Scientist: The target is a phage protein from Prokaryotic dsDNA virus sp., with this sequence: MNKYLEAKSWCLANNIKIYIVPIRNKKECYVEVDNNGQIIRSPNTYKNQSIASDKIWDLNLHFFENNKKK

The starting nanobody is: EVQLVESGGGLVRAGGSLRLSCAASLRSSRGIILNMGWFRQDPGKEREFVAAIRTASGSTSYPDSVKGRFTISKDNARNAVYLQMNNLKPEDTAVYYCAVELFGARRGNGFGYWGQGTQVTVSS

The two are predicted to dock like this:
């Protein structure tokens, strides 16, 4: 379903930004969460942007689902 | 980090069933469990992927060797994962390990955290 798109929209509306941080001249990249100014970056790289994108969708859904339980 | 405790292993006859449980205890409320899964290993063999579930979406993955016989499920409120194993065969005999993927942790890419394992023995 488009639960992922709903989660992404909710995160953006709540100032939660989750994005890829590329590495110059490499296919490897980091993922970073900016939760209302509190920043957490993945400590290790992901192999490519496709894998990182999968993690970003999981993270968006995590924040969305955990805040619905309020 | 995270503590993983498996349970539910044992001895069962071929054709039988077992249900494995794994509870994850996060040290910090800031931990994000992205993925939970089960792996197995017999002495002298490589560790084999058995099942995984993405904790937010519920999306599951299985290799062909167990597809249709094993079912992974989750209880996010308890940070728990379960493996229902049906129609067990002697070749399913192994130590079964619970594993998790955490985001933002030192071992954060892939399944970096593992339990101590629980023995499953399937007799003829």
């Amino acid at each position: 379903m488009n639960k992922y798109l709903e989660a992404k929209s909710w995160c953006l509306a709540n100032n939660i930004k989750i994005y890829i941080v590329p590495i110059r001249n490499k296919k490897e990249c980091y993922v970073e969460v900016d939760n209302n100014g509190q920043i957490i970056r993945s400590p290790n790289t992901y192999k490519n942007q496709s894998i990182a994108s999968d993690k970003i969708w999981d993270l968006n859904l995590h924040f969305f689902e955990n805040n619905k339980k309020k | 980090e995270v503590q993983l405790v498996e349970s539910g292993g044992g001895l069962v006859r071929a054709g039988g069933s077992l249900r494995l449980s794994c509870a994850a205890s996060l040290r910090s409320s800031r931990g994000i469990i992205l993925n939970m899964g089960w792996f197995r290993q017999d002495p002298g063999k490589e560790r084999e992927f058995v099942a995984a579930i993405r904790t937010a979406s519920g999306s599951t993955s299985y290799p062909d060797s167990v597809k249709g016989r094993f079912t992974i499920s989750k209880d996010n409120a308890r940070n728990a994962v379960y493996l229902q194993m049906n129609n067990l065969k002697p070749e399913d005999t192994a130590v079964y390990y619970c594993a998790v993927e955490l985001f933002g942790a030192r071992r954060g890419n892939g399944f970096g955290y593992w339990g101590q394992g629980t023995q499953v023995t399937v007799s003829s």

Colleague: All the structures and outcomes we discuss are computed, and none is measured.

Scientist: Numbering each chain sequentially, the first trial makes S57I and F103Y in the binder. S57 grazes target Y4 and L61, while F103 packs against V31, V33, I40, S42 and L59. What happens?

Colleague: Predicted binding is about the same, so the starting design remains the reference. I57 packs on Y4 and L61. Y103 keeps most of the ring's packing and hydrogen-bonds to the backbone of V31, I40 and S42. Those bonds may only repay the cost of taking a hydroxyl out of water.

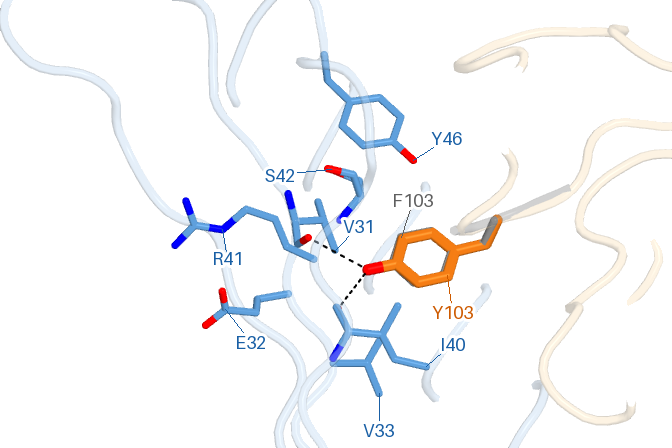
F103Y beside target V31, V33, I40 and S42, with the old side chain gray, the new one orange and target residues blue. These views use one predicted model apiece and draw its polar contacts as dashes; the text goes by what most predictions agree on, which may be fewer bonds.

Scientist: What about R54Y with S57M? Binder R54 forms a salt bridge with target D58, and S57 has that light contact with Y4 and L61.

Colleague: The pair is predicted to weaken binding sharply, leaving no reliable pose. Tyrosine cannot replace the positive charge, a plausible cause, though methionine may contribute.

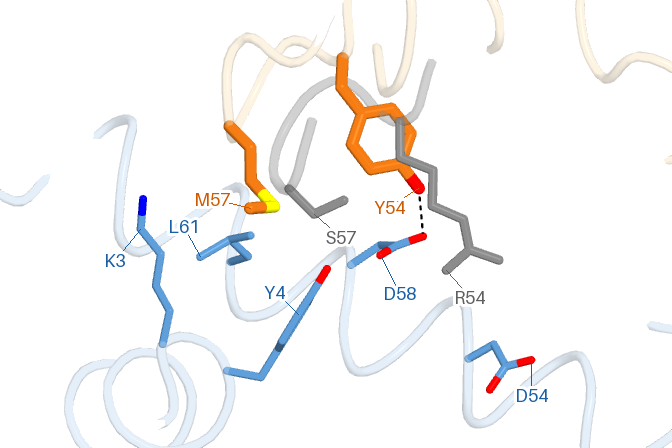
R54Y and S57M near target Y4, D58 and L61.

Scientist: Next come I32F and F103R. Binder I32 rests on target L59, H62 and F63, and F103 on the patch around V31 and V33.

Colleague: Together they are predicted to weaken binding greatly, and the placement becomes uncertain. I suspect arginine's charge suits that greasy patch poorly, but the two effects can't be separated.

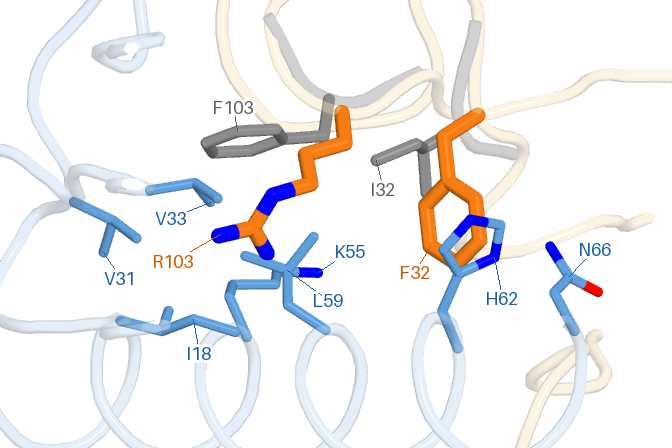
I32F and F103R laid onto the reference pose, near target V31, V33, L59 and H62.

Scientist: And E101Q with R106S? Binder E101 makes a salt bridge with target K55, while R106 brushes P43 and N44.

Colleague: These are predicted to weaken binding severely, with no dependable pose. Glutamine keeps glutamate's shape but loses its charge, so the salt bridge may matter. R106S could also be responsible.

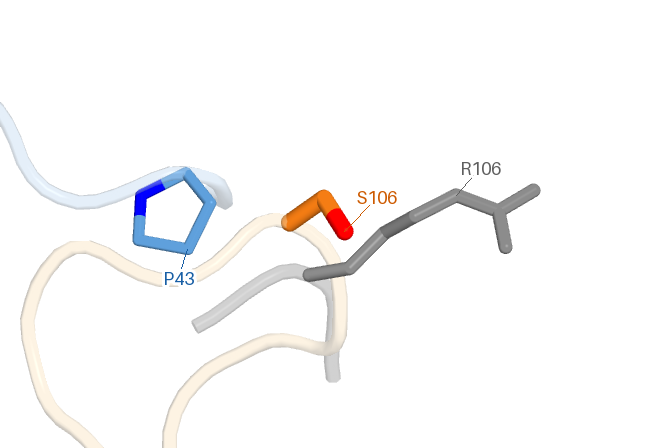
R106S beside target P43.

Scientist: Suppose we combine A56L and F103M. Binder A56 lies against target L61, and F103 covers its hydrophobic patch.

Colleague: Binding is predicted to weaken a great deal, and no convincing complex emerges. Leucine may crowd the target helix, or flexible methionine may fill the patch less well than a flat ring.

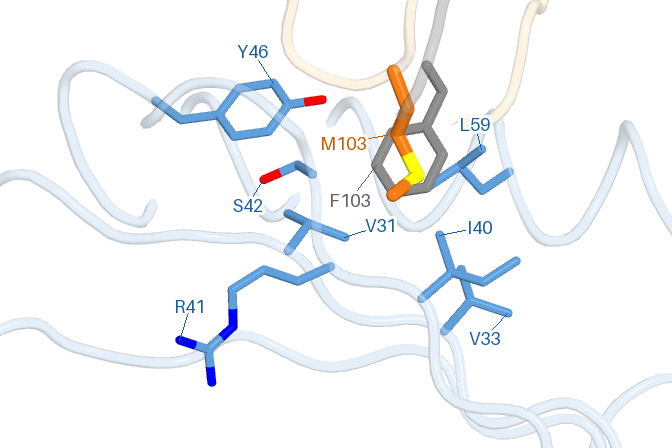
F103M among target V31, V33, I40, S42 and L59.

Scientist: What if A56L, at that L61 contact, comes with G108Y? Binder G108 only skims target N44.

Colleague: That too is predicted to weaken binding heavily, without a settled pose. Both trials with L56 suggest limited room there, but neither isolates it. Replacing glycine could also restrict the CDR3 loop.

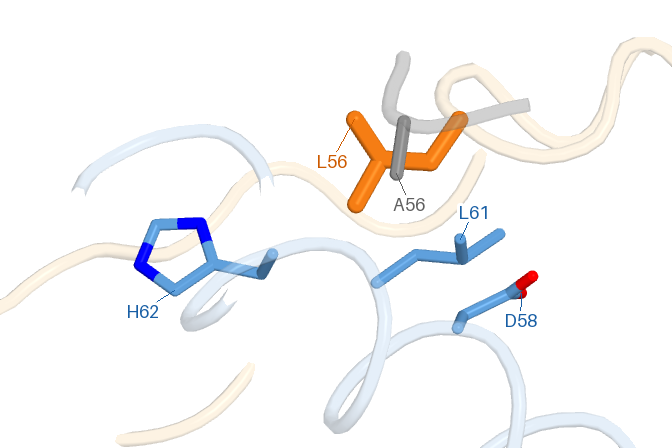
A56L near target D58, L61 and H62.

Scientist: How does I32G fare alone, at the contact with target L59, H62 and F63?

Colleague: This single change is predicted to weaken binding drastically, and the pose is no longer trustworthy. Glycine removes the side chain and loosens the backbone, so the position probably needs hydrophobic bulk.

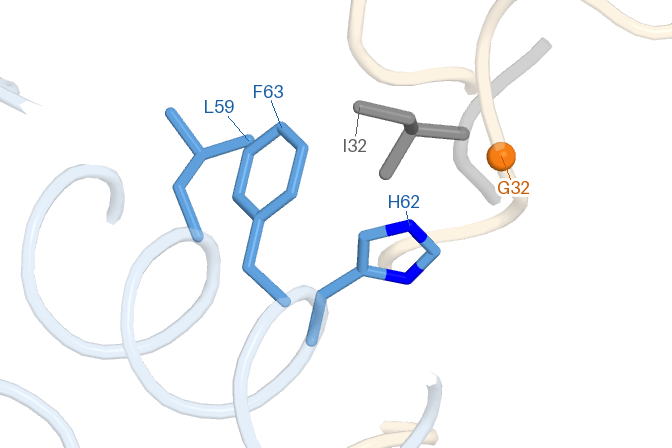
I32G laid onto the reference pose, facing target L59, H62 and F63.

Scientist: Then L34H and S57P? Binder L34 packs on target L59, and S57 sits at the edge of Y4 and L61.

Colleague: They are predicted to weaken binding considerably, with no clear docking arrangement. Histidine brings polarity to a leucine contact, and proline may distort CDR2. Either could explain it.

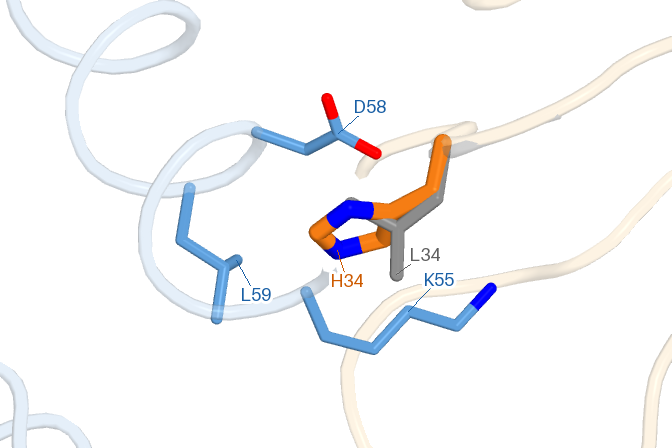
L34H laid onto the reference pose, near target K55, D58 and L59.

Scientist: What does I32Y do, again replacing the isoleucine against target L59, H62 and F63?

Colleague: It is predicted to strengthen binding and becomes the reference. The pose shifts, with Y32 packing on V33, I40 and F63. Binder L34 gains H62, and A56 trades L61 for H62 and E65, while N109 loses a hydrogen bond to the T45 backbone. The ring seems to find another hydrophobic seat, so aromatic size alone is unlikely to explain the earlier trial containing I32F.

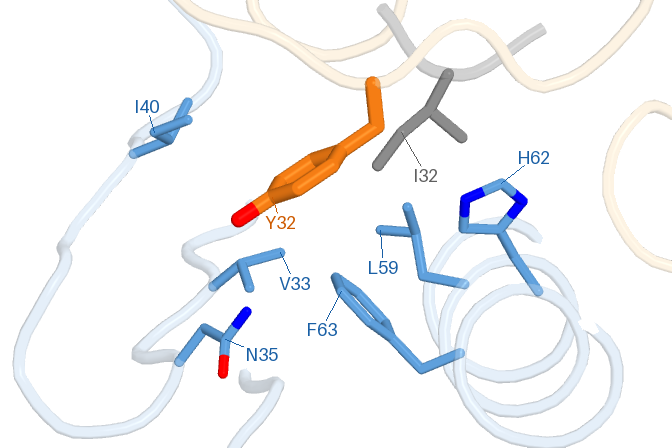
I32Y among target V33, I40, L59, H62 and F63.

Scientist: From there, consider R30A and R106S. Binder R30 lightly touches target Q38, I39 and I40, and the backbone of R106 now hydrogen-bonds to N44.

Colleague: The combination is predicted to weaken binding substantially and gives no credible pose. The contacts don't explain this well, since serine could keep a backbone bond. Both trials with S106 fare badly, but each includes another change.

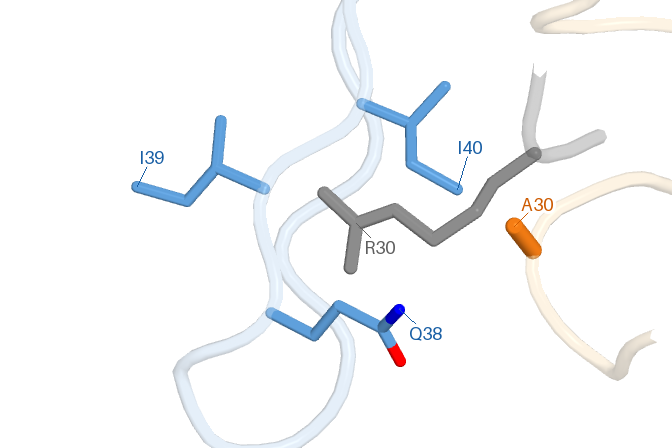
R30A beside target Q38, I39 and I40.

Scientist: And R54L by itself, at the salt bridge with target D58?

Colleague: On its own it is predicted to weaken binding sharply, leaving the pose unresolved. Leucine offers the aspartate no partner. Alongside R54Y, this suggests a need for positive charge.

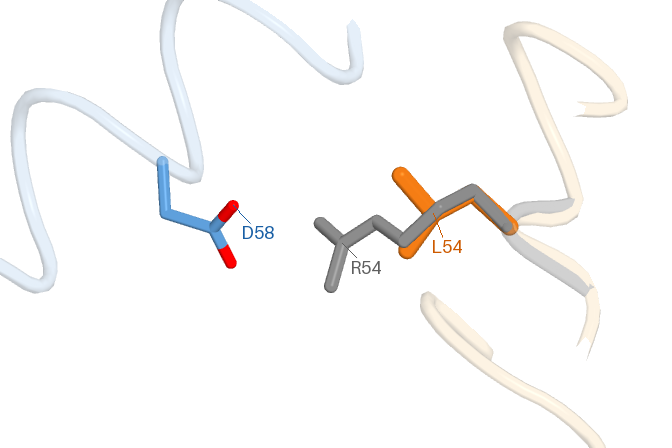
R54L laid onto the reference pose, opposite target D58.

Scientist: Now take G31L and Y32I. Binder G31 just reaches target I40, and Y32 lies on V33, I40 and F63.

Colleague: This pair is predicted to strengthen binding, making it the new reference. The pose moves again, and I32 returns to L59, H62 and F63. Binder A56 regains L61 but loses E65 and N66, and L34 loses H62. The design now differs from the start only by G31L, which points to that change. L31 has no stable target contact, so it may help by shaping CDR1.

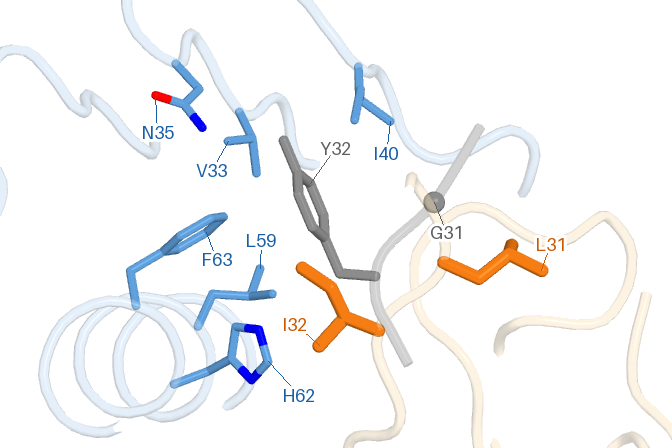
G31L and Y32I near target V33, I40, L59, H62 and F63.

Scientist: What about R54K and R106K? Binder R54 pairs with target D58 but also sits near the positive K55. R106 grazes P43 and N44.

Colleague: Binding is predicted to strengthen, and both lysines carry forward. K54 keeps the salt bridge without the close approach to K55, while K106 remains peripheral. Reduced repulsion is a reasonable explanation, though neither change is tested alone.

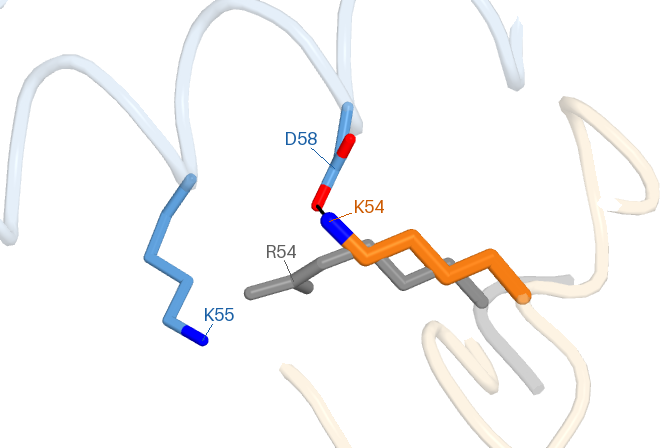
R54K beside target K55 and D58.

Scientist: How about R30T with N109E? Here binder R30 packs on target I40, and N109 hydrogen-bonds to the T45 backbone.

Colleague: These are predicted to strengthen binding as well, so they join the reference. T30 keeps the I40 contact. E109 packs on Y46 and I51 and hydrogen-bonds to the K47 backbone. Its extra length may let it pack while its carboxylate accepts that bond, but T30 could share the credit.

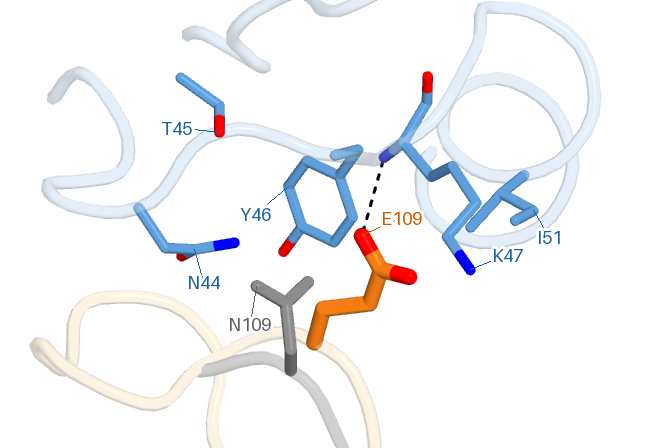
N109E among target T45, Y46, K47 and I51.

Scientist: Then K106L and E109L? Binder K106 skims target P43 and N44, and E109 holds Y46, I51 and the K47 backbone.

Colleague: They are predicted to weaken binding by a wide margin. L106 still hardly touches the target. L109 packs on N44 and Y46 but loses I51 and the hydrogen bond, suggesting that nonpolar contact cannot replace the polar anchor. Losing the lysine may matter too.

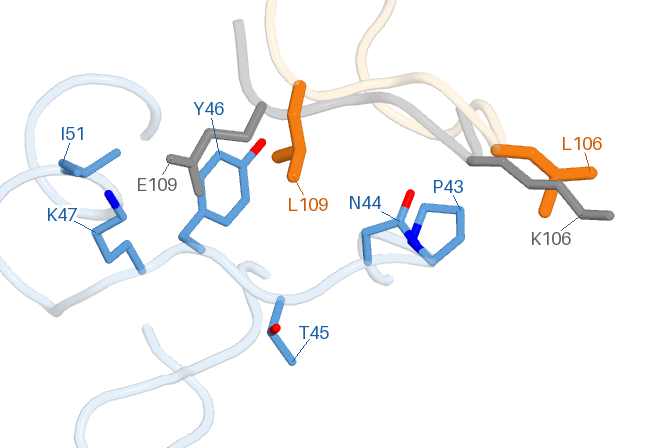
K106L and E109L along target P43, N44, Y46, K47 and I51.

Scientist: And A105I with E109F? Binder A105 brushes target P43 and N44, and E109 is still anchored at the K47 backbone.

Colleague: This is predicted to weaken binding greatly, with no reliable pose. Phenylalanine's side chain cannot make that hydrogen bond either, and isoleucine may crowd the loop.

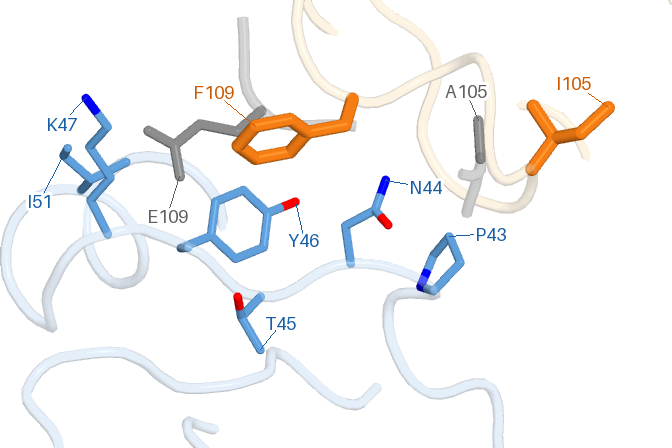
A105I and E109F near target P43, N44, Y46, K47 and I51.

Scientist: Which design comes out best overall?

Colleague: The one carrying R30T, G31L, R54K, R106K and N109E. It is predicted to bind far more strongly than the start, with a confidently modelled interface. Its sequence is: EVQLVESGGGLVRAGGSLRLSCAASLRSSTLIILNMGWFRQDPGKEREFVAAIKTASGSTSYPDSVKGRFTISKDNARNAVYLQMNNLKPEDTAVYYCAVELFGAKRGEGFGYWGQGTQVTVSS

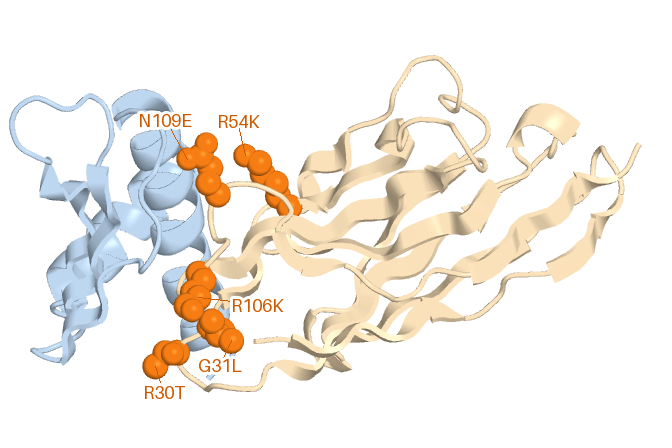
The whole final complex, with the target pale blue, the binder pale orange and the side chains that differ from the start as orange spheres.

Scientist: So what does this target want from a binder?

Colleague: The predictions favor a hydrophobic center with well-placed charges around it. Binder position 103 suits an aromatic ring over target V31, V33, S42 and L59. Position 32 needs hydrophobic bulk, with isoleucine on L59, H62 and F63, or tyrosine in a shifted pose. Binder L34 adds packing on D58 and L59, T30 on I40, and the small A56 on L61 and H62. Leucine at 31 seems to help indirectly.

Around that center, they favor a positive residue at binder 54 for target D58, glutamate at 101 for K55, and glutamate at 109 for Y46, I51 and the K47 backbone.

The clearest things to avoid are glycine at 32 and leucine in place of the charge at 54. Evidence from paired changes also argues against losing the ring at 103, neutralizing 101, enlarging 56, dropping the basic residue at 106 or making 109 hydrophobic.